An arginine on a β-strand of the target, a bacterial YceI family protein, meets this binder in two ways: it hydrogen bonds to an asparagine and lies close to another positive side chain. We follow an 89-residue minibinder through a series of swaps, each made on the baseline, the best design so far. All structures and binding changes here come from a model's predictions and its rating of each interface, not from measurement.

Target sequence: MSLVDSSISPRTSRFITVDVFTSGYRAVGKVGVTSHGAMGMMNDSTHSSLDMNDARMARLLMPTKLVDHFEVIRMMKKQVHAMCLSRQEDLGPHAIVRGGYLSTVEHKIRLTTQMFEIEGVMELPGRFDFTALITEGTREFIPIFNATLTAILIPNLKVESAGILINRKTVDIMALLTHRVKPES

Starting binder: MSLTVDGLMDSAVRSNAWAWVYRQQLMVAEELEADPDDPDLQRMQAEADRMEALLNQFDAAGSRGDKRRYASEFLDAFRRFEAVRRRRQ

Co-folded model of the target and the binder:
């Protein structure tokens, strides 16, 4: 826990533009982050919600109809499925876990929540371990790089992002793309 | 983002276009706060605002022909926006 006096609120060092998905809504706007970026903000266990500024919202099942535009909204982090970032650096300086050896290994993955399919890359210090990452991991939000998010019920709704933060508690299926059985060519 | 006139006739594709345009408007506005007289940023803001207006006109249009015309104009604005953005990088 930070020893910074909260009556002198920690300064937001900048705003980043994000595209956030819940089970029923998409919200696009700005969120304030410290030097630890989106990873730091979303994984900060001392706050259960996030504020989004200049937020425009749309229902997922009626994707062309904007419902509202608010100067600020509050979102419960546990209800967020995915946060799509505009730039990979918006994740923050510690998005990639280093094992202290030479480099990370890229794992091409596919995961789903009840509403979304995400394909992308995880960079890990070693072998892919579903239990360590998803079931027993300590970070609530995990980063998927160079990712595509697809809405299951409206598959033409596809979002490409340099980095997507996924709420691991909303994941229901995960697979390595190297294990996909290829159709005959 | 890869867009065609036929693609923009699909409501999910247009929803992504709305979200993308709004993200560009927010990012350009932030950069303009730091450098308000930059002509490339001003151009990008104008093209993003035009793209939003064209999506509104698309939604309000009563005919498929008018909708297709607004989608085509949207793609022109998209290409102009992207040309400036790539030049800056």
């Amino acid at each position: 826990m930070s020893l910074v006096d909260s009556s002198i609120s920690p300064r937001t060092s900048r705003f980043i533009t994000v595209d956030v998905f819940t089970s029923g809504y998409r919200a696009v706007g700005k969120v304030g982050v410290t030097s630890h970026g989106a990873m730091g903000m979303m994984n900060d266990s001392t706050h259960s919600s996030l504020d989004m500024n200049d937020a425009r919202m749309a229902r997922l099942l009626m994707p062309t109809k904007l419902v509202d535009h608010f100067e600020v909204i509050r979102m419960m982090k546990k209800q967020v499925h995915a946060m799509c970032l505009s730039r990979q650096e918006d994740l923050g300086p510690h998005a990639i876990v280093r094992g202290g050896y030479l480099s990370t290994v890229e794992h091409k993955i596919r995961l789903t929540t009840q509403m979304f399919e995400i394909e992308g890359v995880m960079e890990l210090p070693g072998r892919f371990d579903f239990t360590a990452l998803i079931t027993e991991g300590t970070r609530e939000f995990i980063p998927i790089f160079n990712a595509t998010l697809t809405a299951i019920l409206i598959p033409n709704l596809k979002v490409e992002s340099a980095g997507i933060l996924i709420n691991r508690k909303t994941v229901d299926i995960m697979a390595l793309l190297t294990h996909r059985v290829k159709p005959e060519s | 983002m890869s867009l065609t006139v036929d693609g923009l006739m699909d409501s999910a594709v247009r929803s992504n276009a709305w979200a993308w345009v709004y993200r560009q408007q927010l990012m350009v506005a932030e950069e303009l706060e730091a450098d308000p007289d930059d002509p490339d940023l001003q151009r990008m803001q104008a093209e993003a605002d035009r793209m939003e207006a064209l999506l509104n006109q698309f939604d309000a249009a009563g005919s498929r022909g008018d909708k297709r015309r607004y989608a085509s104009e949207f793609l022109d604005a998209f290409r102009r926006f992207e040309a400036v953005r790539r030049r800056r990088q």

That arginine is target Arg26. The binder lays its second helix across the strands carrying target Thr17, Asp19, Arg26 and Val28. The start of this helix meets target loops around Pro63 and Asn156, while the third helix reaches target Arg56.

## Step 1: Asn16 to Trp

Binder Asn16, in helix 2, hydrogen bonds to target Arg26 and the backbone of Lys158. Swapping it for Trp is predicted to destabilize the complex, so the baseline stays. The indole rests against target Leu157, but both hydrogen bonds vanish, and binder Asp10 and Ala12 lose their packing on the neighboring target loop. A bulky ring probably cannot fit where the small amide does.

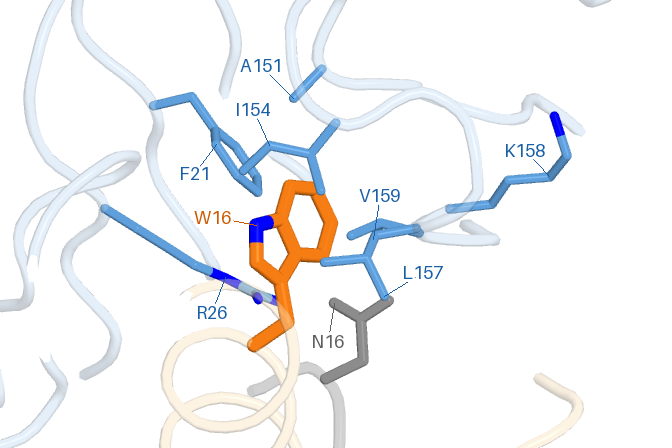
Asn16 to Trp near target Arg26, Leu157 and Lys158, with the old side chain gray, the new one orange and target residues blue. Each close-up shows one of several predicted models, with close polar atoms joined by dashes; the discussion ignores those that don't recur across predictions.

## Step 2: Ala12 to Lys, Arg23 to Pro

In helix 2, binder Ala12 sits against target Asn156 and Leu157, while binder Arg23 covers target Thr17 and Val28 and forms a salt bridge with Asp19. Computed binding goes down sharply, and the pair is dropped. No reliable binding pose emerges. Proline likely disrupts the helix as well as removing the charge, though Lys12 may contribute.

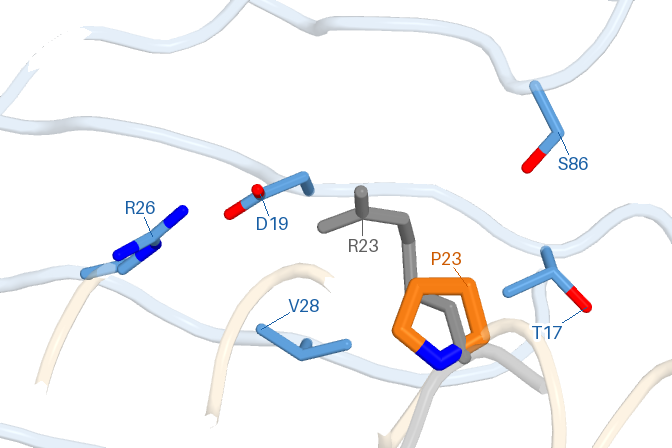
Arg23 to Pro, overlaid on the earlier pose, with target Thr17, Asp19 and Val28.

## Step 3: Asp10 to His

Binder Asp10, in the loop before helix 2, touches target Asn156 and hydrogen bonds to it. The His variant is about level by the score and is not kept. His10 only grazes that asparagine, suggesting that the original hydrogen bond adds little.

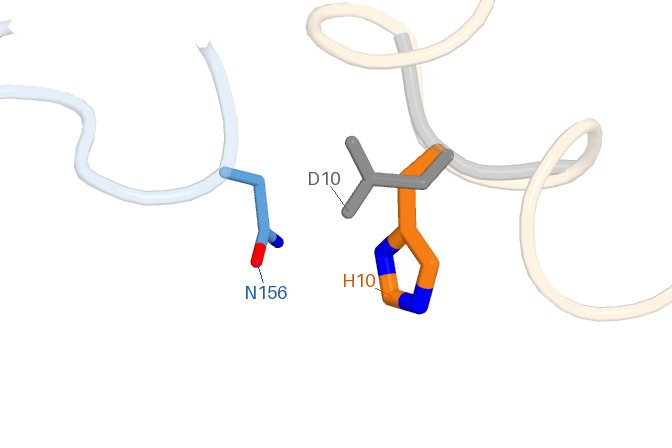
Asp10 to His beside target Asn156.

## Step 4: Met27 to Gln

Binder Met27, late in helix 2, lies against target Thr17 and Ser86. With Gln, computed binding hardly moves, and the baseline stands. Gln27 finds no lasting partner, and binder Leu26 loses touch with target Thr17, so this packing appears dispensable.

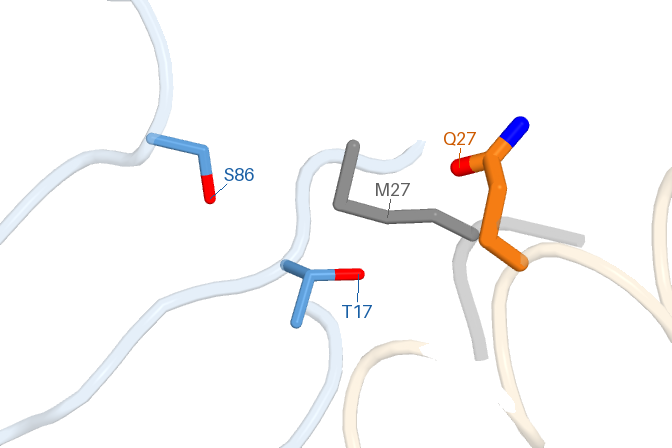
Met27 to Gln with target Thr17 and Ser86.

## Step 5: Tyr22 to Lys, Arg23 to Ile

Binder Tyr22, in mid-helix, rests on target Val28, Asp54 and Arg56, hydrogen bonding to His69 and the Asp54 backbone. Binder Arg23 pairs with target Asp19. The double swap is inferior by the score and is set aside.

Ile23 keeps contact with the strands but cannot form a salt bridge. Lys22 puts a positive charge beside target Arg56, which loses its bridge to binder Glu52. New packing by binder Trp18 and Ala19 apparently cannot repay these polar losses, and either swap could be responsible.

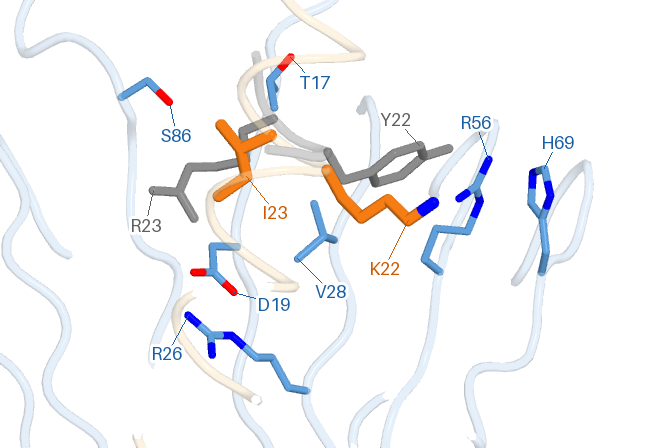
Tyr22 to Lys and Arg23 to Ile among target Asp19, Val28, Arg56 and His69.

## Step 6: Ser11 to Leu

Binder Ser11, at the start of helix 2, touches target Thr64. Leu is predicted to leave stability much as it was, so Ser stays. The larger side chain leans on target Pro63 instead, probably an even trade.

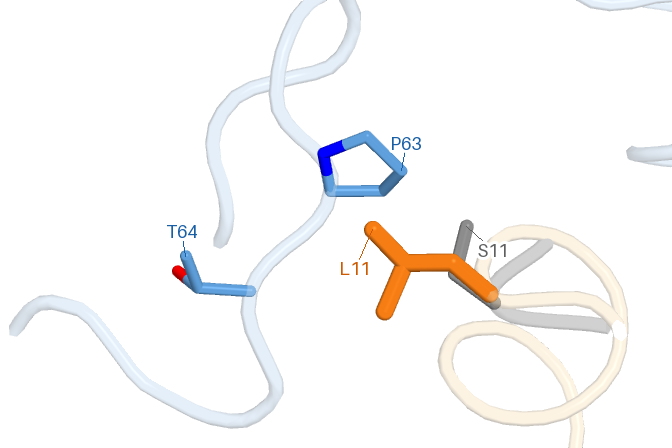
Ser11 to Leu beside target Pro63 and Thr64.

## Step 7: Asp10 to Leu, Asn16 to Leu

Binder Asp10 hydrogen bonds to target Asn156, and binder Asn16 to target Arg26 and the Lys158 backbone. Together the leucines are predicted to destabilize the complex greatly, and neither is retained. Leu10 has no consistent contact, Leu16 meets target Leu157, and binder Ala12 loses its packing. The resemblance to step 1 points toward the missing Asn16 hydrogen bonds, although Leu10 may add to the damage.

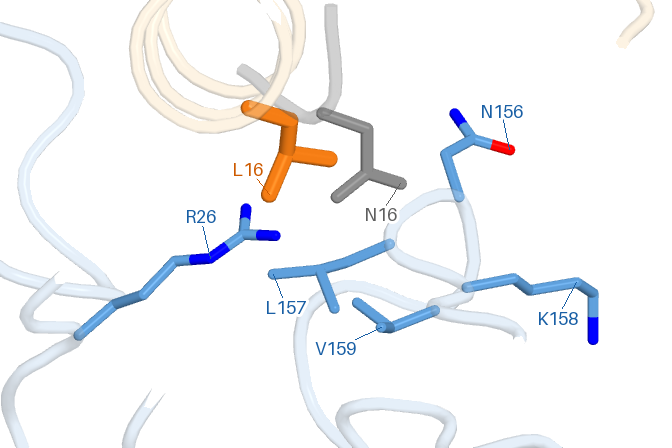
Asn16 to Leu near target Arg26, Leu157 and Lys158.

## Step 8: Asp10 to Asn

This swap removes the charge from binder Asp10, the partner of target Asn156. Computed binding is essentially unchanged, as is the baseline. Asn10 keeps the packing without the hydrogen bond, and binder Ser11 picks up target Pro63. As with His, neither the charge nor the bond seems necessary.

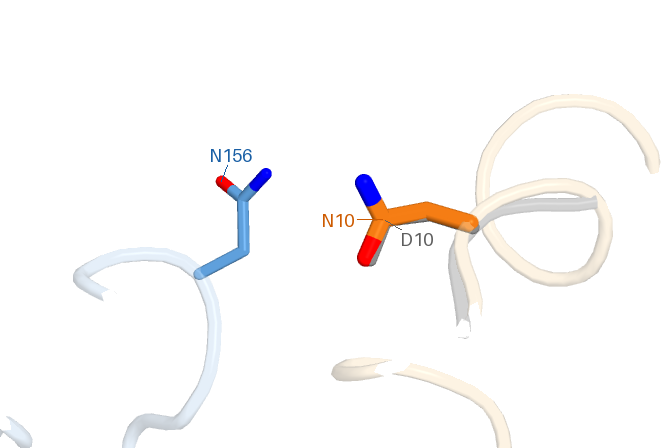
Asp10 to Asn next to target Asn156.

## Step 9: Trp18 to Tyr

Binder Trp18, in helix 2, only brushes target Thr64 and Leu66. Tyr is predicted to stabilize the complex and enters the baseline. The new ring lies against target Lys65. Lysine's long hydrocarbon stem offers a surface for aromatic packing, and the smaller ring may settle there more easily.

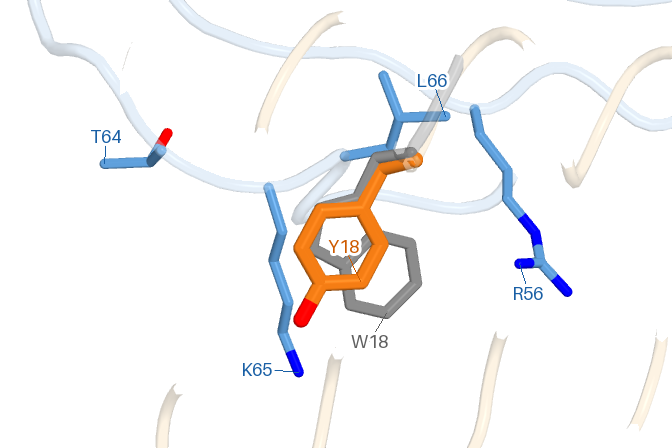
Trp18 to Tyr with target Thr64, Lys65 and Leu66.

## Step 10: Arg23 to Lys

Binder Arg23 bridges to target Asp19 and covers Thr17 and Val28, close to the positive target Arg26. Computed binding goes up with Lys, which is carried forward. Lys23 preserves these contacts and adds packing against target Asp19, while binder Tyr22 loses its packing on target Asp54. The like charge remains nearby, but the slimmer amine may fit this spot better than a broad guanidinium group.

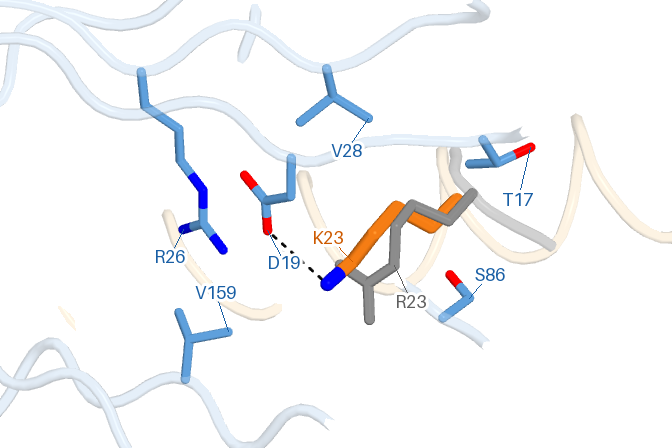
Arg23 to Lys among target Thr17, Asp19, Arg26 and Val28.

## Step 11: Asn16 to Tyr, Glu52 to Arg

Binder Asn16 bonds to target Arg26 and Lys158, and binder Glu52, in helix 3, pairs with target Arg56. This variant is far inferior by the score and is discarded. The model cannot place it with confidence. Plausibly, the ring displaces the amide's hydrogen bonds while Arg52 turns an attraction into a repulsion.

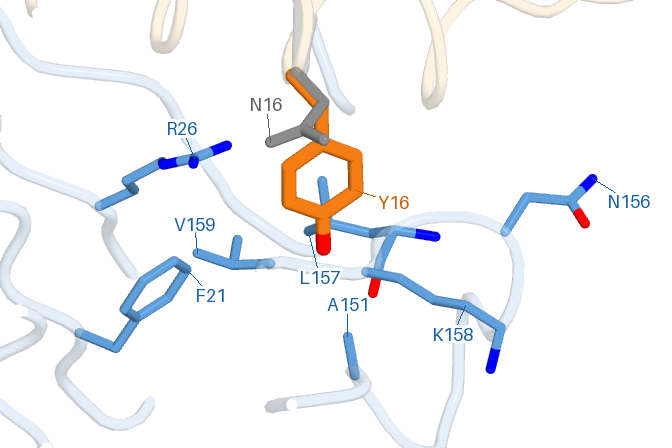
Asn16 to Tyr, superimposed on the earlier pose, near target Arg26, Leu157 and Lys158.

## Step 12: Tyr22 to Lys, Lys23 to Tyr

Binder Tyr22 now contacts target Val28, Arg56 and Leu66 and bonds to the Asp54 backbone, while binder Lys23 pairs with target Asp19. Exchanging them sends computed binding steeply down, so the baseline holds. No dependable pose is found. Composition is unchanged, so placement likely matters: the positive charge leaves an acidic partner for a position facing target Arg56.

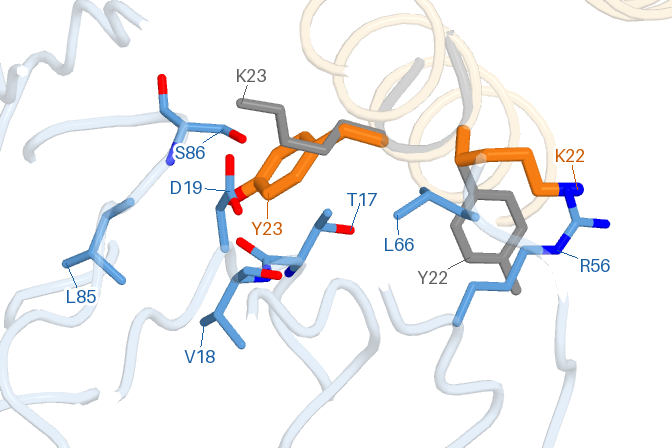
Tyr22 to Lys and Lys23 to Tyr, laid onto the earlier pose, with target Asp19, Arg56 and Leu66.

## Step 13: Met27 to Glu

Binder Met27 still rests on target Thr17 and Ser86. By the score, Glu is roughly equivalent, and Met is retained. Glu27 touches target Thr17 and hydrogen bonds to Ser86, a gain perhaps offset by the cost of stripping water from a carboxylate.

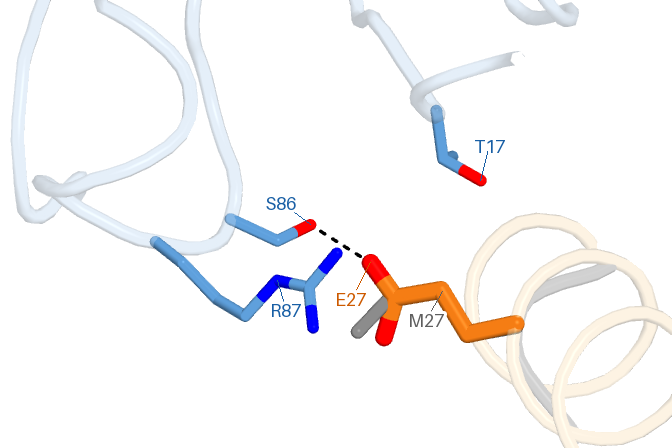
Met27 to Glu near target Thr17, Ser86 and Arg87.

## Step 14: Ala12 to Leu, Asn16 to Asp

Binder Ala12 nestles against target Asn156 and Leu157, a turn from binder Asn16 and its bonds to target Arg26 and Lys158. The swaps are predicted to destabilize the complex severely and are not adopted.

Asp16 gains a salt bridge to target Arg26 but loses the backbone bond. Leu12 contacts target Pro63 and Ile154, while binder Asp10 leaves target Asn156 and binder Ser15 stops packing against Pro63. Leucine's bulk may shift the helix, or Asp may fail because its side chain cannot donate a hydrogen bond.

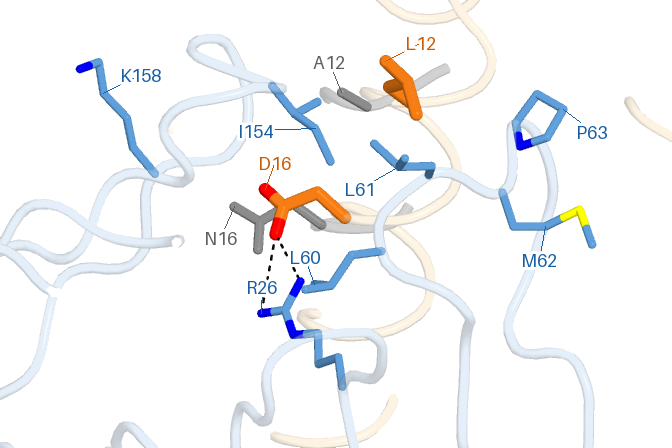
Ala12 to Leu and Asn16 to Asp with target Arg26, Pro63, Ile154 and Lys158.

## Step 15: Lys23 to Glu, Glu52 to Lys

Binder Lys23 forms a salt bridge with target Asp19, as binder Glu52 does with target Arg56. Reversing both charges gives a design far inferior by the score, and it is dropped. Its placement on the target is uncertain. Each new residue would face a like charge, a likely cause, though their shares cannot be separated.

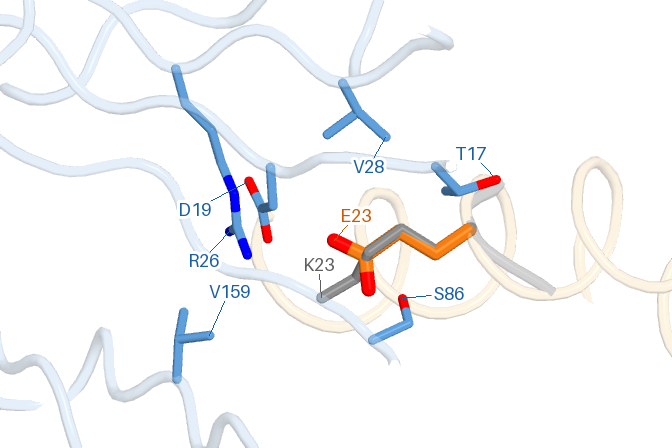
Lys23 to Glu, overlaid on the earlier pose, near target Asp19 and Arg26.

## Step 16: Ser15 to Ala, Asn56 to Asp

Binder Ser15, in helix 2, touches target Pro63 and here bonds to the Thr64 backbone. Binder Asn56, in helix 3, hydrogen bonds to target Lys65. Computed binding goes up, and both swaps join the baseline.

Ala15 fits against target Pro63 and Thr64, and Asp56 makes a salt bridge with target Lys65. Another bridge appears between binder Glu30 and target Lys30. Charge pairing and alanine's preference for helices may both help, but neither swap is tested alone.

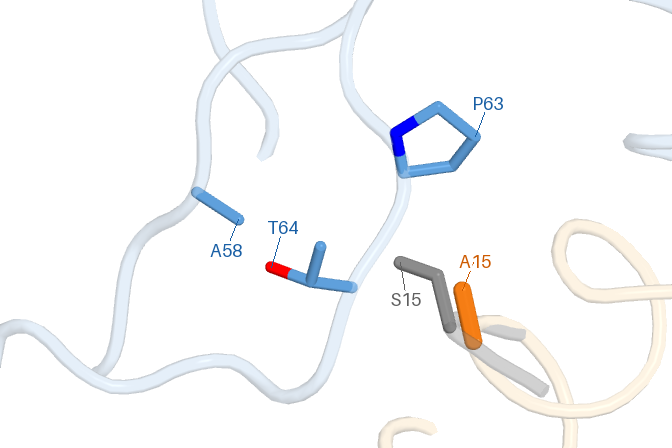
Ser15 to Ala beside target Pro63 and Thr64.

## Step 17: Glu30 to Arg

Binder Glu30, toward the end of helix 2, pairs with target Lys30. Arg is predicted to destabilize the complex greatly, so Glu remains. The model gives no trustworthy pose, but repulsion from that lysine is a reasonable explanation.

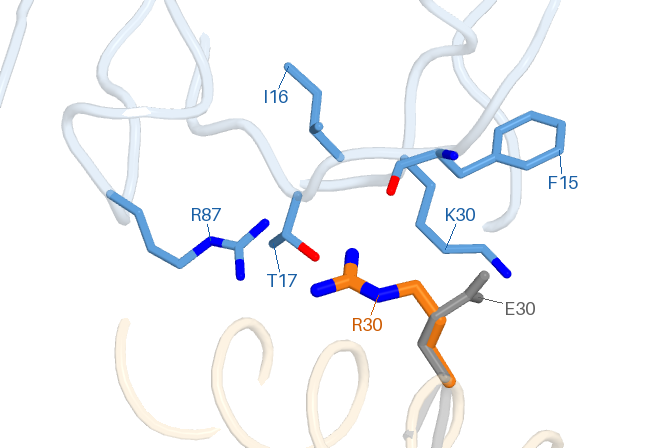
Glu30 to Arg, superimposed on the earlier pose, with target Phe15, Lys30 and Arg87.

## Step 18: Glu30 to Gln, Arg43 to Gln

Binder Glu30 bridges to target Lys30, whereas binder Arg43, in helix 3, has no persistent target contact. Computed binding stays about the same, and the baseline is kept. Gln30 hydrogen bonds to the backbone of target Phe15, and Gln43 remains unengaged. Unless the swaps offset each other, a neutral polar residue seems able to replace the acid here.

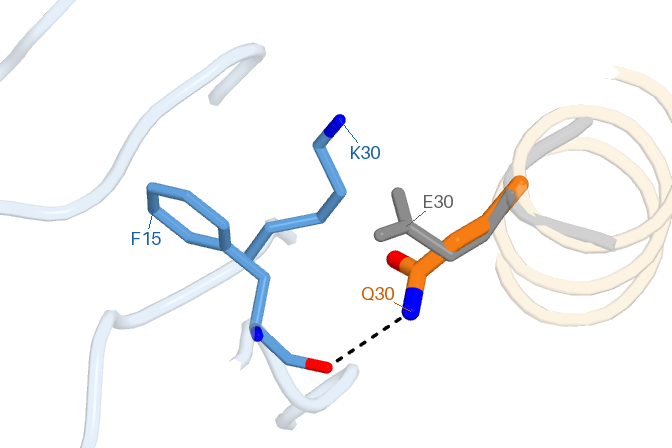
Glu30 to Gln near target Phe15 and Lys30.

## What the target wants

The best design comes from step 16. It carries Ser15 to Ala, Trp18 to Tyr, Arg23 to Lys and Asn56 to Asp, and is far superior to the start by the score.

Final binder: MSLTVDGLMDSAVRANAYAWVYKQQLMVAEELEADPDDPDLQRMQAEADRMEALLDQFDAAGSRGDKRRYASEFLDAFRRFEAVRRRRQ

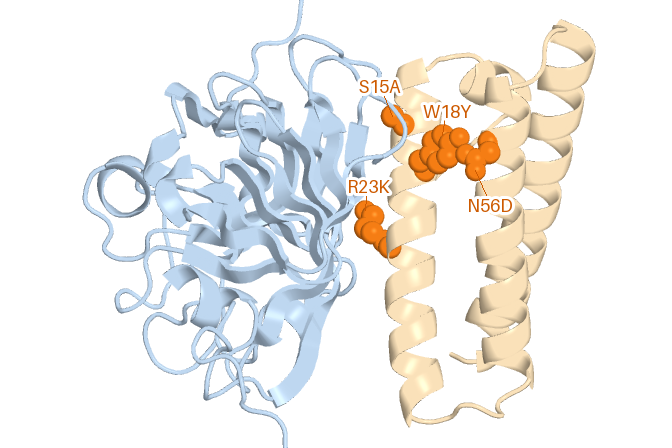
The final complex, with the target pale blue, the binder pale orange and side chains that differ from the start as orange spheres.

The predictions favor a helix that matches the target's polar groups closely. At binder position 16 they favor Asn, which bonds to both target Arg26 and the Lys158 backbone. Every variant replacing it fares worse, although only Trp is tried alone. Binder position 23 prefers Lys opposite target Asp19, and position 18 prefers Tyr against target Lys65. Paired swaps also support keeping binder Tyr22 over target Val28 and Arg56, with small residues at binder positions 12 and 15.

Around this center, the favored design sets acids against the target's bases: binder Glu52 with target Arg56, binder Asp56 with target Lys65, and binder Glu30, where Gln also appears acceptable, with target Lys30. Binder positions 10, 11 and 27 tolerate the single swaps tried. The predictions argue against bulk at 12 or 16, proline within the contact helix, and charge reversals at the salt bridges.